# Reading a minibinder's interface with RecX

Target, the regulatory protein RecX from Gammaproteobacteria: MSKSFRDLNSDLFDSKDSKFLDPKYARKKAMDFLALREYGQKELINKLRSKGFSDEVSSSVVERLTEDGLQNDSRFIESFIRSRIKQGKGQLKITQELEQKNLPSQSIFRALDNLDMNWLELAHEVRIKKFGNNLPADFNKKAKQIRFLQSRGFENEIIRKILN

Starting minibinder, 79 residues: MSKSLEDLIKELKKAAREVAEDGSFEDFAEKFFEIKEKYPDVDDLYEIWPHLRGTYRALRELEDEDDDEDDEDEDEDED

This is the structural model for those sequences.
Amino acid sequence: MSKSFRDLNSDLFDSKDSKFLDPKYARKKAMDFLALREYGQKELINKLRSKGFSDEVSSSVVERLTEDGLQNDSRFIESFIRSRIKQGKGQLKITQELEQKNLPSQSIFRALDNLDMNWLELAHEVRIKKFGNNLPADFNKKAKQIRFLQSRGFENEIIRKILN
Amino acid sequence: MSKSLEDLIKELKKAAREVAEDGSFEDFAEKFFEIKEKYPDVDDLYEIWPHLRGTYRALRELEDEDDDEDDEDEDEDED
Repeated sequence: MSKSFRDLNSDLFDSKDSKFLDPKYARKKAMDFLALREYGQKELINKLRSKGFSDEVSSSVVERLTEDGLQNDSRFIESFIRSRIKQGKGQLKITQELEQKNLPSQSIFRALDNLDMNWLELAHEVRIKKFGNNLPADFNKKAKQIRFLQSRGFENEIIRKILN
Repeated sequence: MSKSLEDLIKELKKAAREVAEDGSFEDFAEKFFEIKEKYPDVDDLYEIWPHLRGTYRALRELEDEDDDEDDEDEDEDED
């Protein structure tokens, strides 16, 4: 069923203002975002604000979603970590990115500890994908690989174990 | 995964096929909570959530939305 021309005109004027004050509409938009990925609480509030919802509506809607368990910071942190691991990022880079999103370091470290990730194995896989199976034959090639693994956020202790 | 969680997800997928094609994720979640009442021993939404989202995304053929931050292969990649 298609909308009529009159319906579209009415929606453009009155519903634009009322939609951004309507908590039910805000909740539907927030759930649309959550369908695509996990969000941090502050991040989701800011996302709604960026779409035009008032500060009050954005905060109250997202806080209710948190109470209902549909938004959860710990779940977001874990999802983010797993996504960045798939991208070949190391623990330092992941922590830095999560801290930039204003998530508490204690929550980040707890999530990393619970994951029990083998960072050495990941760094091995990332190096091989980038440079091939053989270890570097000379100092200049070794330095290049060290800088690359550092840029991916692997700890120097891990890099030493791979290239030492 | 537990048998109860497997049964819950199976029932959710069946119910999802009965929901209208244009149903929102909120509509889908409401249906999920109705079904979940039949499975009281599956009480941790934390464990269920990836399956709920994955089922909905598959039904709607949606792709993941990442943060707008990408791999910066800013380079130290030398030619």

The site spans RecX's helical stretch from Arg27 to Leu36, loop residues Arg37, Glu38, Gly69 and Leu70, and a helix running through Arg75 to Gln87. All structures and outcomes here are computed, not measured. Each trial makes replacements in the parent, the best binder so far.

## Trial 1

Q: If the binder carried Y46F, E65Q, D70A and D79N, would its predicted binding get stronger?

A: No, it stays about the same. Phe46 still lies against the target's Ser74 and Arg75 but, lacking a hydroxyl, loses its hydrogen bonds to Ser74 and Glu78. Gln65 leaves target Leu36, and positions 70 and 79 lose faint contacts. These interactions seem dispensable here.

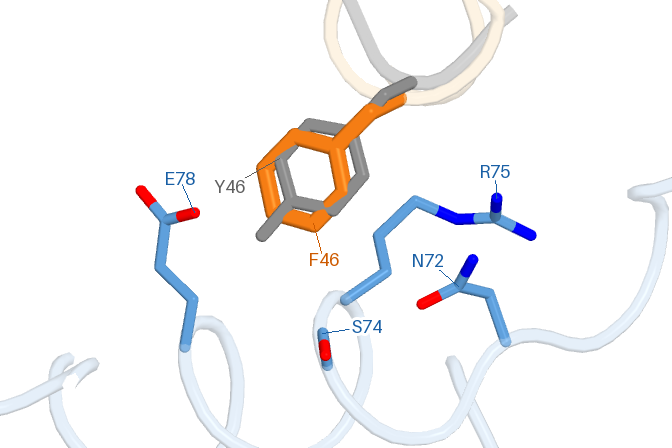
Y46F beside target Ser74, Arg75 and Glu78, with the old side chain gray, the new one orange and the target blue. These views use one predicted model apiece and draw its polar contacts as dashes; some don't hold up in repeat predictions, and the text doesn't count them.

## Trial 2

Q: Do E26Y, E65N, D67M and E78Q reduce predicted affinity?

A: Yes, greatly, and the binder cannot be placed reliably. In the parent, Glu26 forms a salt bridge with target Arg27, and Asp67 with target Arg37 and Arg84. Removing four acids opposite a basic surface may be costly, but no single replacement can be blamed.

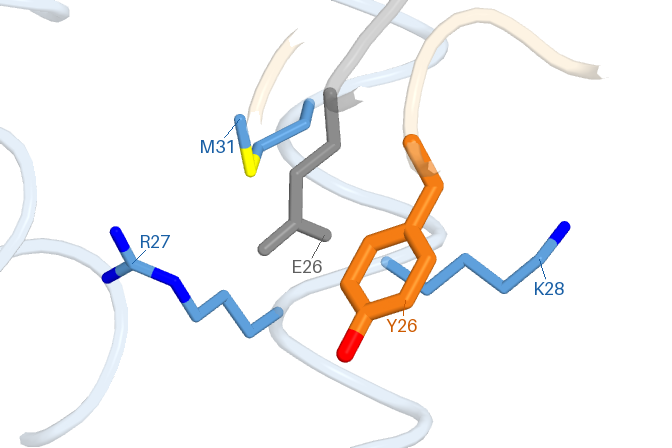
E26Y with target Arg27, Lys28 and Met31.

## Trial 3

Q: Is the F25V, L62A variant predicted to bind worse?

A: Yes, worse, and in a different pose. Phe25 covers the target's Met31, Leu34 and Ala35, while Leu62 meets its Leu36. Neither smaller side chain holds a steady contact, suggesting that this hydrophobic patch needs bulk.

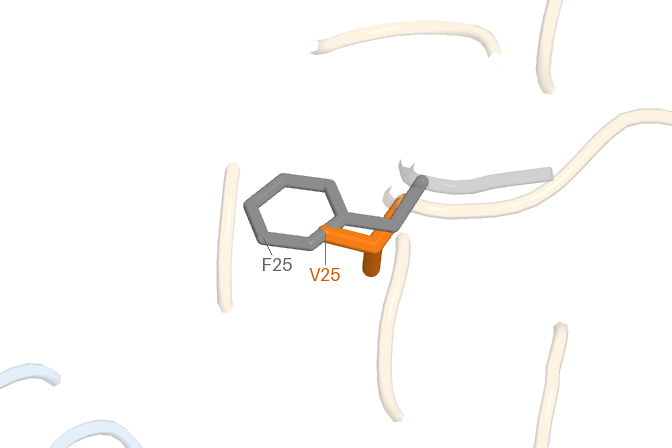
F25V, with the old binder laid onto the new pose.

## Trial 4

Q: Quickly, do Y56W and D68A improve predicted binding?

A: Yes, it goes up, and this becomes the parent. Trp56 only grazes target Ala35, which Tyr56 rested against, and Ala68 brushes target Gln87, where Asp68 had no steady partner. Those contacts explain little. Elsewhere, binder Trp49 trades target Glu38 and Arg75 for Met31, while binder Tyr46 and Pro50 gain contacts with Arg75.

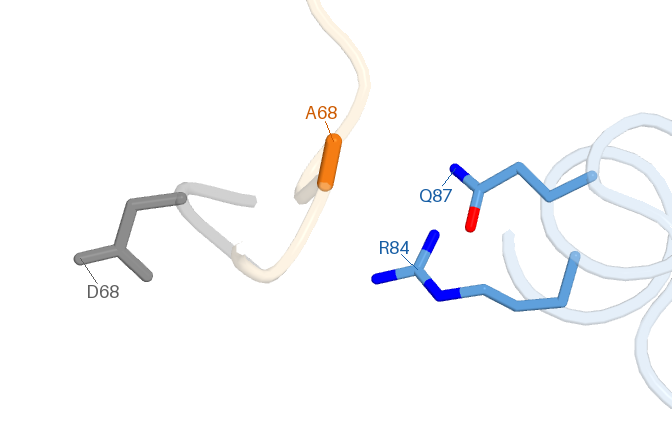
D68A near target Arg84 and Gln87, with the old binder laid onto the new pose.

## Trial 5

Q: Would you call A68V with E69D a predicted gain or loss?

A: Seemingly neither. Val68 reaches target Arg37, and Asp69 pairs with target Arg84, whereas Glu69 sat near the like-charged Glu97. But the pose shifts, and binder Trp49 loses target Met31 while Tyr46 loses its hydrogen bond to Arg75. Gains and losses may cancel.

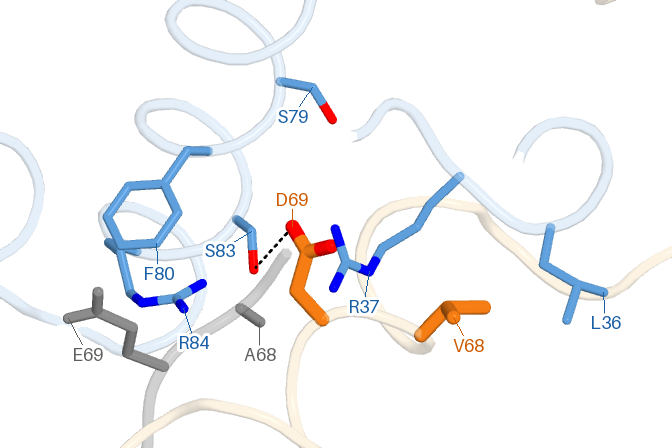
E69D and A68V near target Arg37, Phe80 and Arg84, with the old binder laid onto the new pose.

## Trial 6

Q: With A29T and E74M, would modelled binding strengthen?

A: No, it weakens. Thr29, in helix 2, presses on target Met31, which Ala29 only skims; position 74 has no steady partner either way. The pose shifts, separating binder Phe25 from target Leu34 and Trp49 from Met31. The branched threonine may crowd this patch.

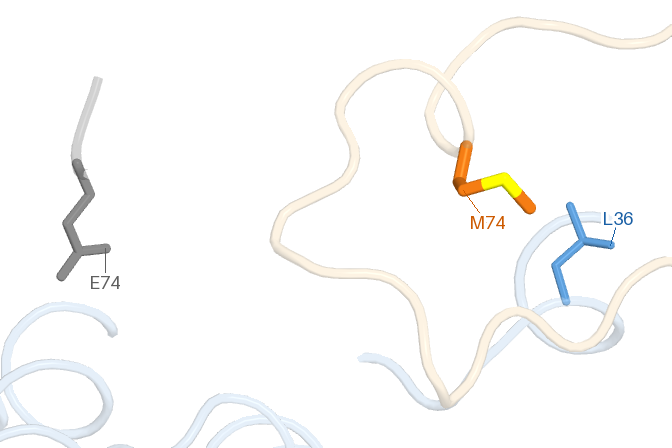
E74M and target Leu36, with the old binder laid onto the new pose.

## Trial 7

Q: Do Y46Q, W49I, D67Q and A68Q lower computed affinity?

A: No, they leave it about level. Gln46 and Ile49 both touch target Arg75, but Tyr46's hydrogen bonds and Trp49's contacts with target Met31 and Leu70 disappear. Gln67 gives up a salt bridge to target Lys101, instead hydrogen bonding to Arg37 and lying against Phe80 and Ser83, which may compensate. Gln68 just reaches target Arg84.

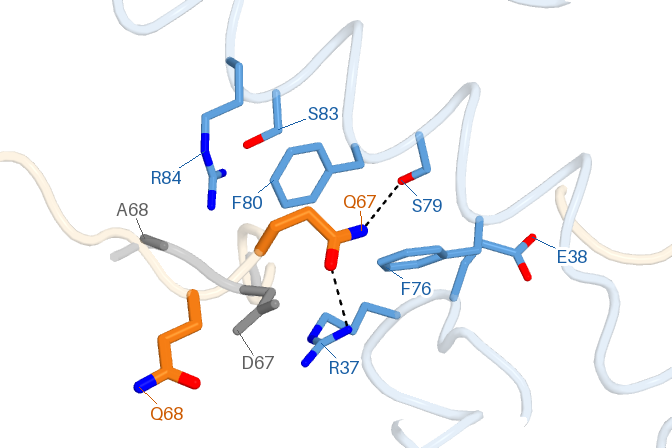
D67Q and A68Q near target Arg37, Phe80, Ser83 and Arg84.

## Trial 8

Q: Is the L45F, Y46N, E69F, D73Y variant expected to bind worse?

A: No, far better, and it becomes the parent. In a shifted pose, Phe69 in helix 4 nestles among the target's Arg37, Phe76, Ser79, Phe80 and Ser83. An aromatic ring suits those phenylalanines and arginine's flat face, and the repulsion from target Glu97 is gone.

Phe45 keeps the contact with target Gly69, Asn46 gives up Tyr46's contacts, and Tyr73 grazes target Arg84. Phe69 is the likeliest contributor, though it is never tested alone.

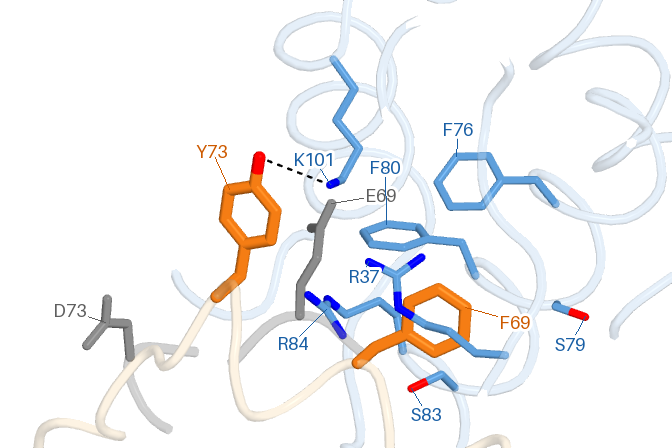
E69F and D73Y near target Arg37, Phe76, Phe80 and Arg84, with the old binder laid onto the new pose.

## Trial 9

Q: Do F45L and E78D make the modelled binder hold on better?

A: No, it binds worse. Leu45 still meets target Gly69, but binder Ala29 loses target Leu70 and Asp64 loses its salt bridge to Lys86. Asp78 drops only a faint contact with target Lys130. A broad ring may cover the exposed glycine backbone better than leucine does.

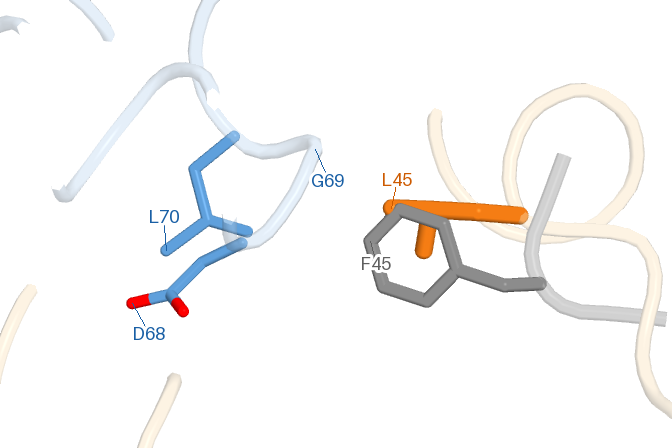
F45L beside target Asp68, Gly69 and Leu70.

## Trial 10

Q: Are W49L and E61G a gain or a loss in the prediction?

A: Seemingly a large loss, with no dependable pose. The parent's Trp49, in helix 3, rests on target Leu70, and leucine offers less surface. Glu61 has no steady partner, though glycine could loosen its loop. This trial cannot separate the two.

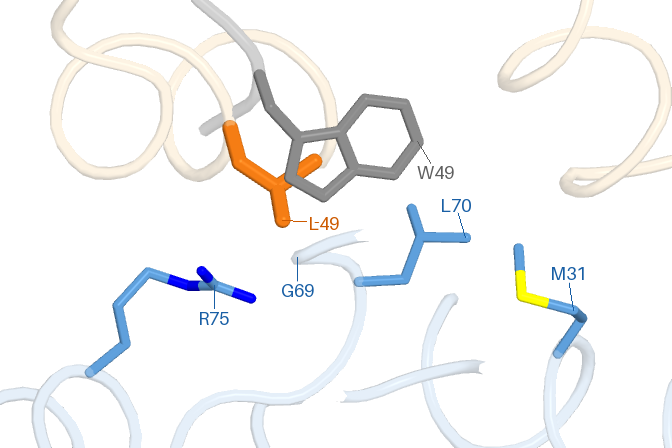
W49L with target Met31, Gly69, Leu70 and Arg75.

## Trial 11

Q: If the binder carried R57H, L62Y, A68E and Y73H, would predicted binding tighten?

A: No, it weakens sharply. Arg57 hydrogen bonds to the backbone of target Ala35 and Leu36; the shorter His57 keeps only the Ala35 bond. Tyr62 touches both residues, Glu68's backbone bonds to target Arg37, and His73 bonds to Gln87. Yet the pose shifts, and binder Asp64 and Glu65 lose their holds on target Lys86, Arg37 and Glu38. The new contacts apparently cannot compensate.

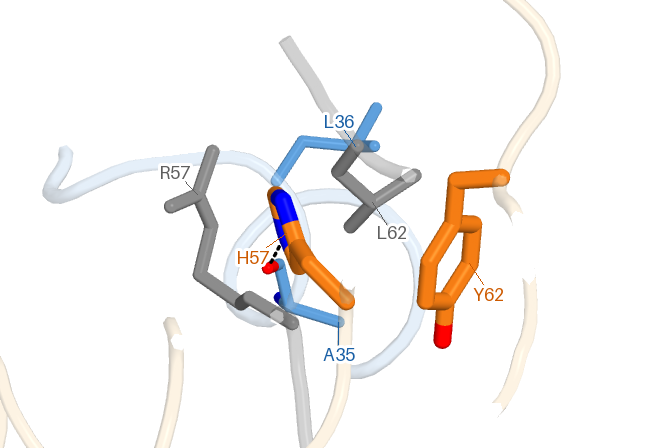
R57H and L62Y beside target Ala35 and Leu36.

## Trial 12

Q: Do W49L and E78D reduce expected affinity?

A: Yes, greatly. Leu49 still touches target Leu70, but binder Arg57 and Leu62 lose target Ala35, and Asp64 loses Lys86. Asp78 again leaves target Lys130. Two large losses share W49L, suggesting that tryptophan helps seat this parent, although the earlier parent tolerated isoleucine alongside other replacements.

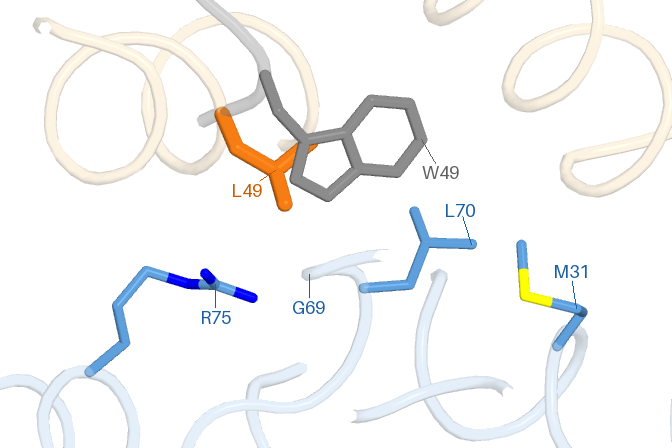
W49L near target Met31, Leu70 and Arg75.

## Trial 13

Q: Is the D71P, E78G variant predicted to bind less well?

A: Yes, less well. Neither new residue contacts the target steadily, but the pose shifts, costing binder Asp66 its hydrogen bond to target Ser83 and Asp67 its salt bridge to Lys86. Proline may distort helix 4, which carries both.

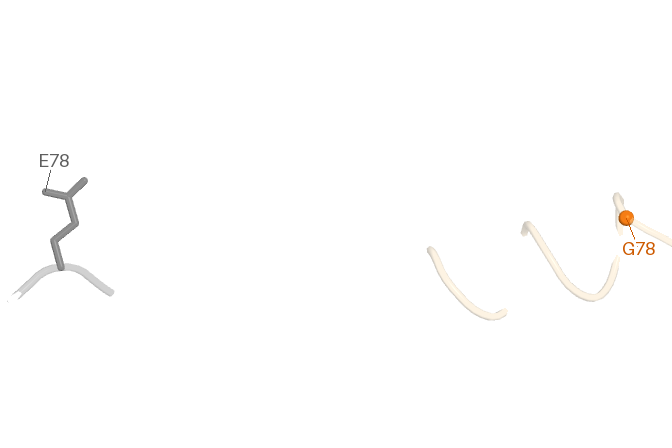
E78G, with the old binder laid onto the new pose.

## Trial 14

Q: Briefly, do E26L and E78D improve computed binding?

A: No, it stays about the same. Leu26 gives up the salt bridge to target Arg27 but lies along Arg27, Lys28 and Met31, plausibly an even trade. E78D, again leaving target Lys130, appears harmless here, which points toward F45L and W49L in trials 9 and 12.

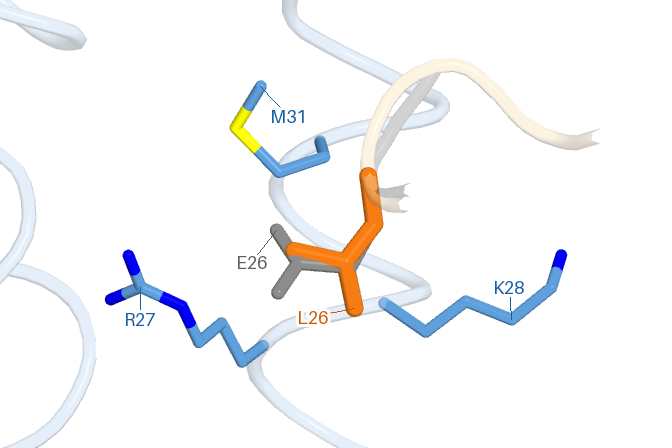
E26L beside target Arg27, Lys28 and Met31.

## Trial 15

Q: Would you expect a gain or a loss from S24H, E65H, D66Y and Y73W?

A: Seemingly a large predicted loss, with no reliable placement. The parent's Glu65 engages target Arg37 and the Glu38 backbone, and Asp66 sits against Ser83; Ser24 and Tyr73 make only slight contacts. Added bulk or lost negative charge could be responsible.

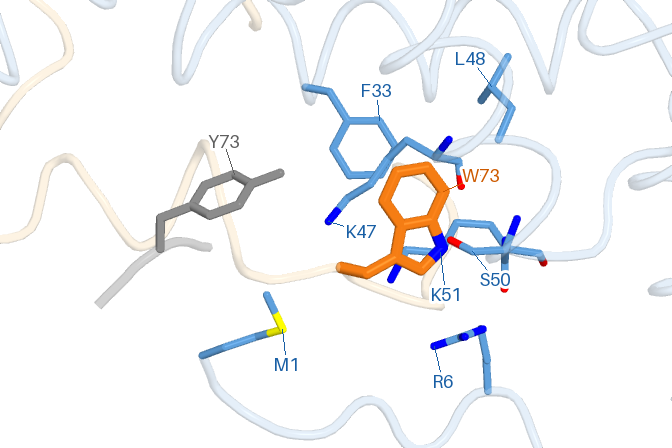
Y73W, with the variant laid onto the parent's pose and target residues including Phe33, Lys47 and Lys51 drawn.

## Trial 16

Q: With E26L and E72D, would predicted binding get stronger?

A: No, it barely changes. Leu26 repeats its earlier trade. Asp72 keeps the salt bridge to target Lys101 and adds one to Arg37, but approaches the like-charged Glu43, perhaps offsetting the gain.

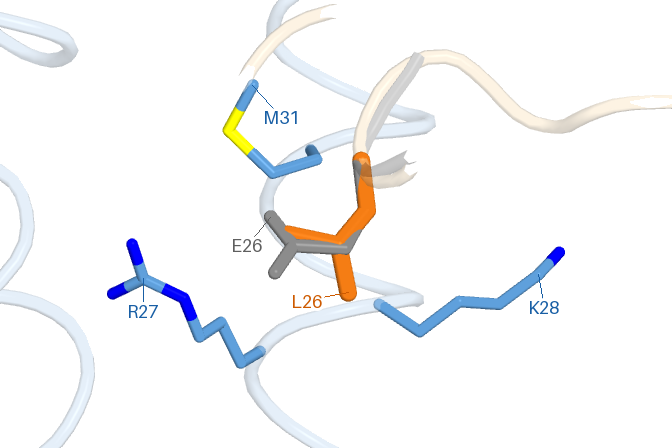
E26L with target Arg27, Lys28 and Met31.

## What RecX wants from a binder

The best design comes from trial 8. It carries L45F, Y46N, Y56W, D68A, E69F and D73Y, and is predicted to bind far better than the start, with a confidently modelled interface.

Final sequence: MSKSLEDLIKELKKAAREVAEDGSFEDFAEKFFEIKEKYPDVDDFNEIWPHLRGTWRALRELEDEDDAFDDEYEDEDED

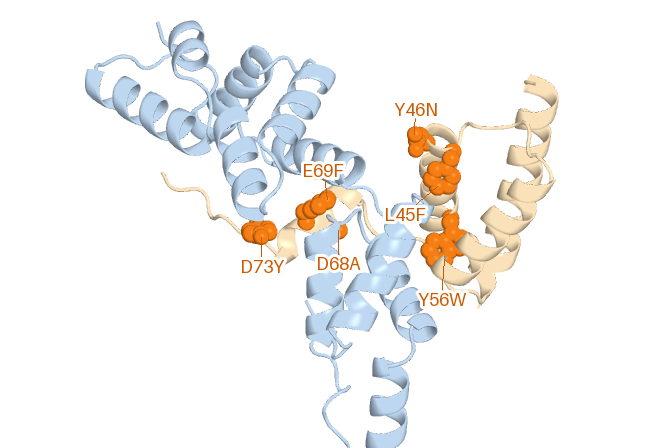
The final complex, with the target pale blue, the binder pale orange and side chains that differ from the start as orange spheres.

The predictions favor large aromatic side chains: binder Phe25 over target Met31, Leu34 and Ala35, Phe45 on Gly69, Trp49 on Leu70, and Phe69 beside Phe76 and Phe80. They also favor keeping binder Arg53 and Arg57, which hydrogen bond to the target backbone from Leu34 to Leu36, and Leu62 against Ala35.

Around that core, the favored design keeps acids at binder positions 64, 67, 72 and 75 facing target Lys86, Lys101 and Lys89, with Glu65 and Asp66 against Arg37 and Ser83. Position 26 accepts glutamate or leucine.

Since replacements always came in groups, the cautions are inferences: avoid shrinking Phe25, Phe45 or Trp49 in this design, enlarging Ala29, putting proline in helix 4, or removing several target-facing acids at once.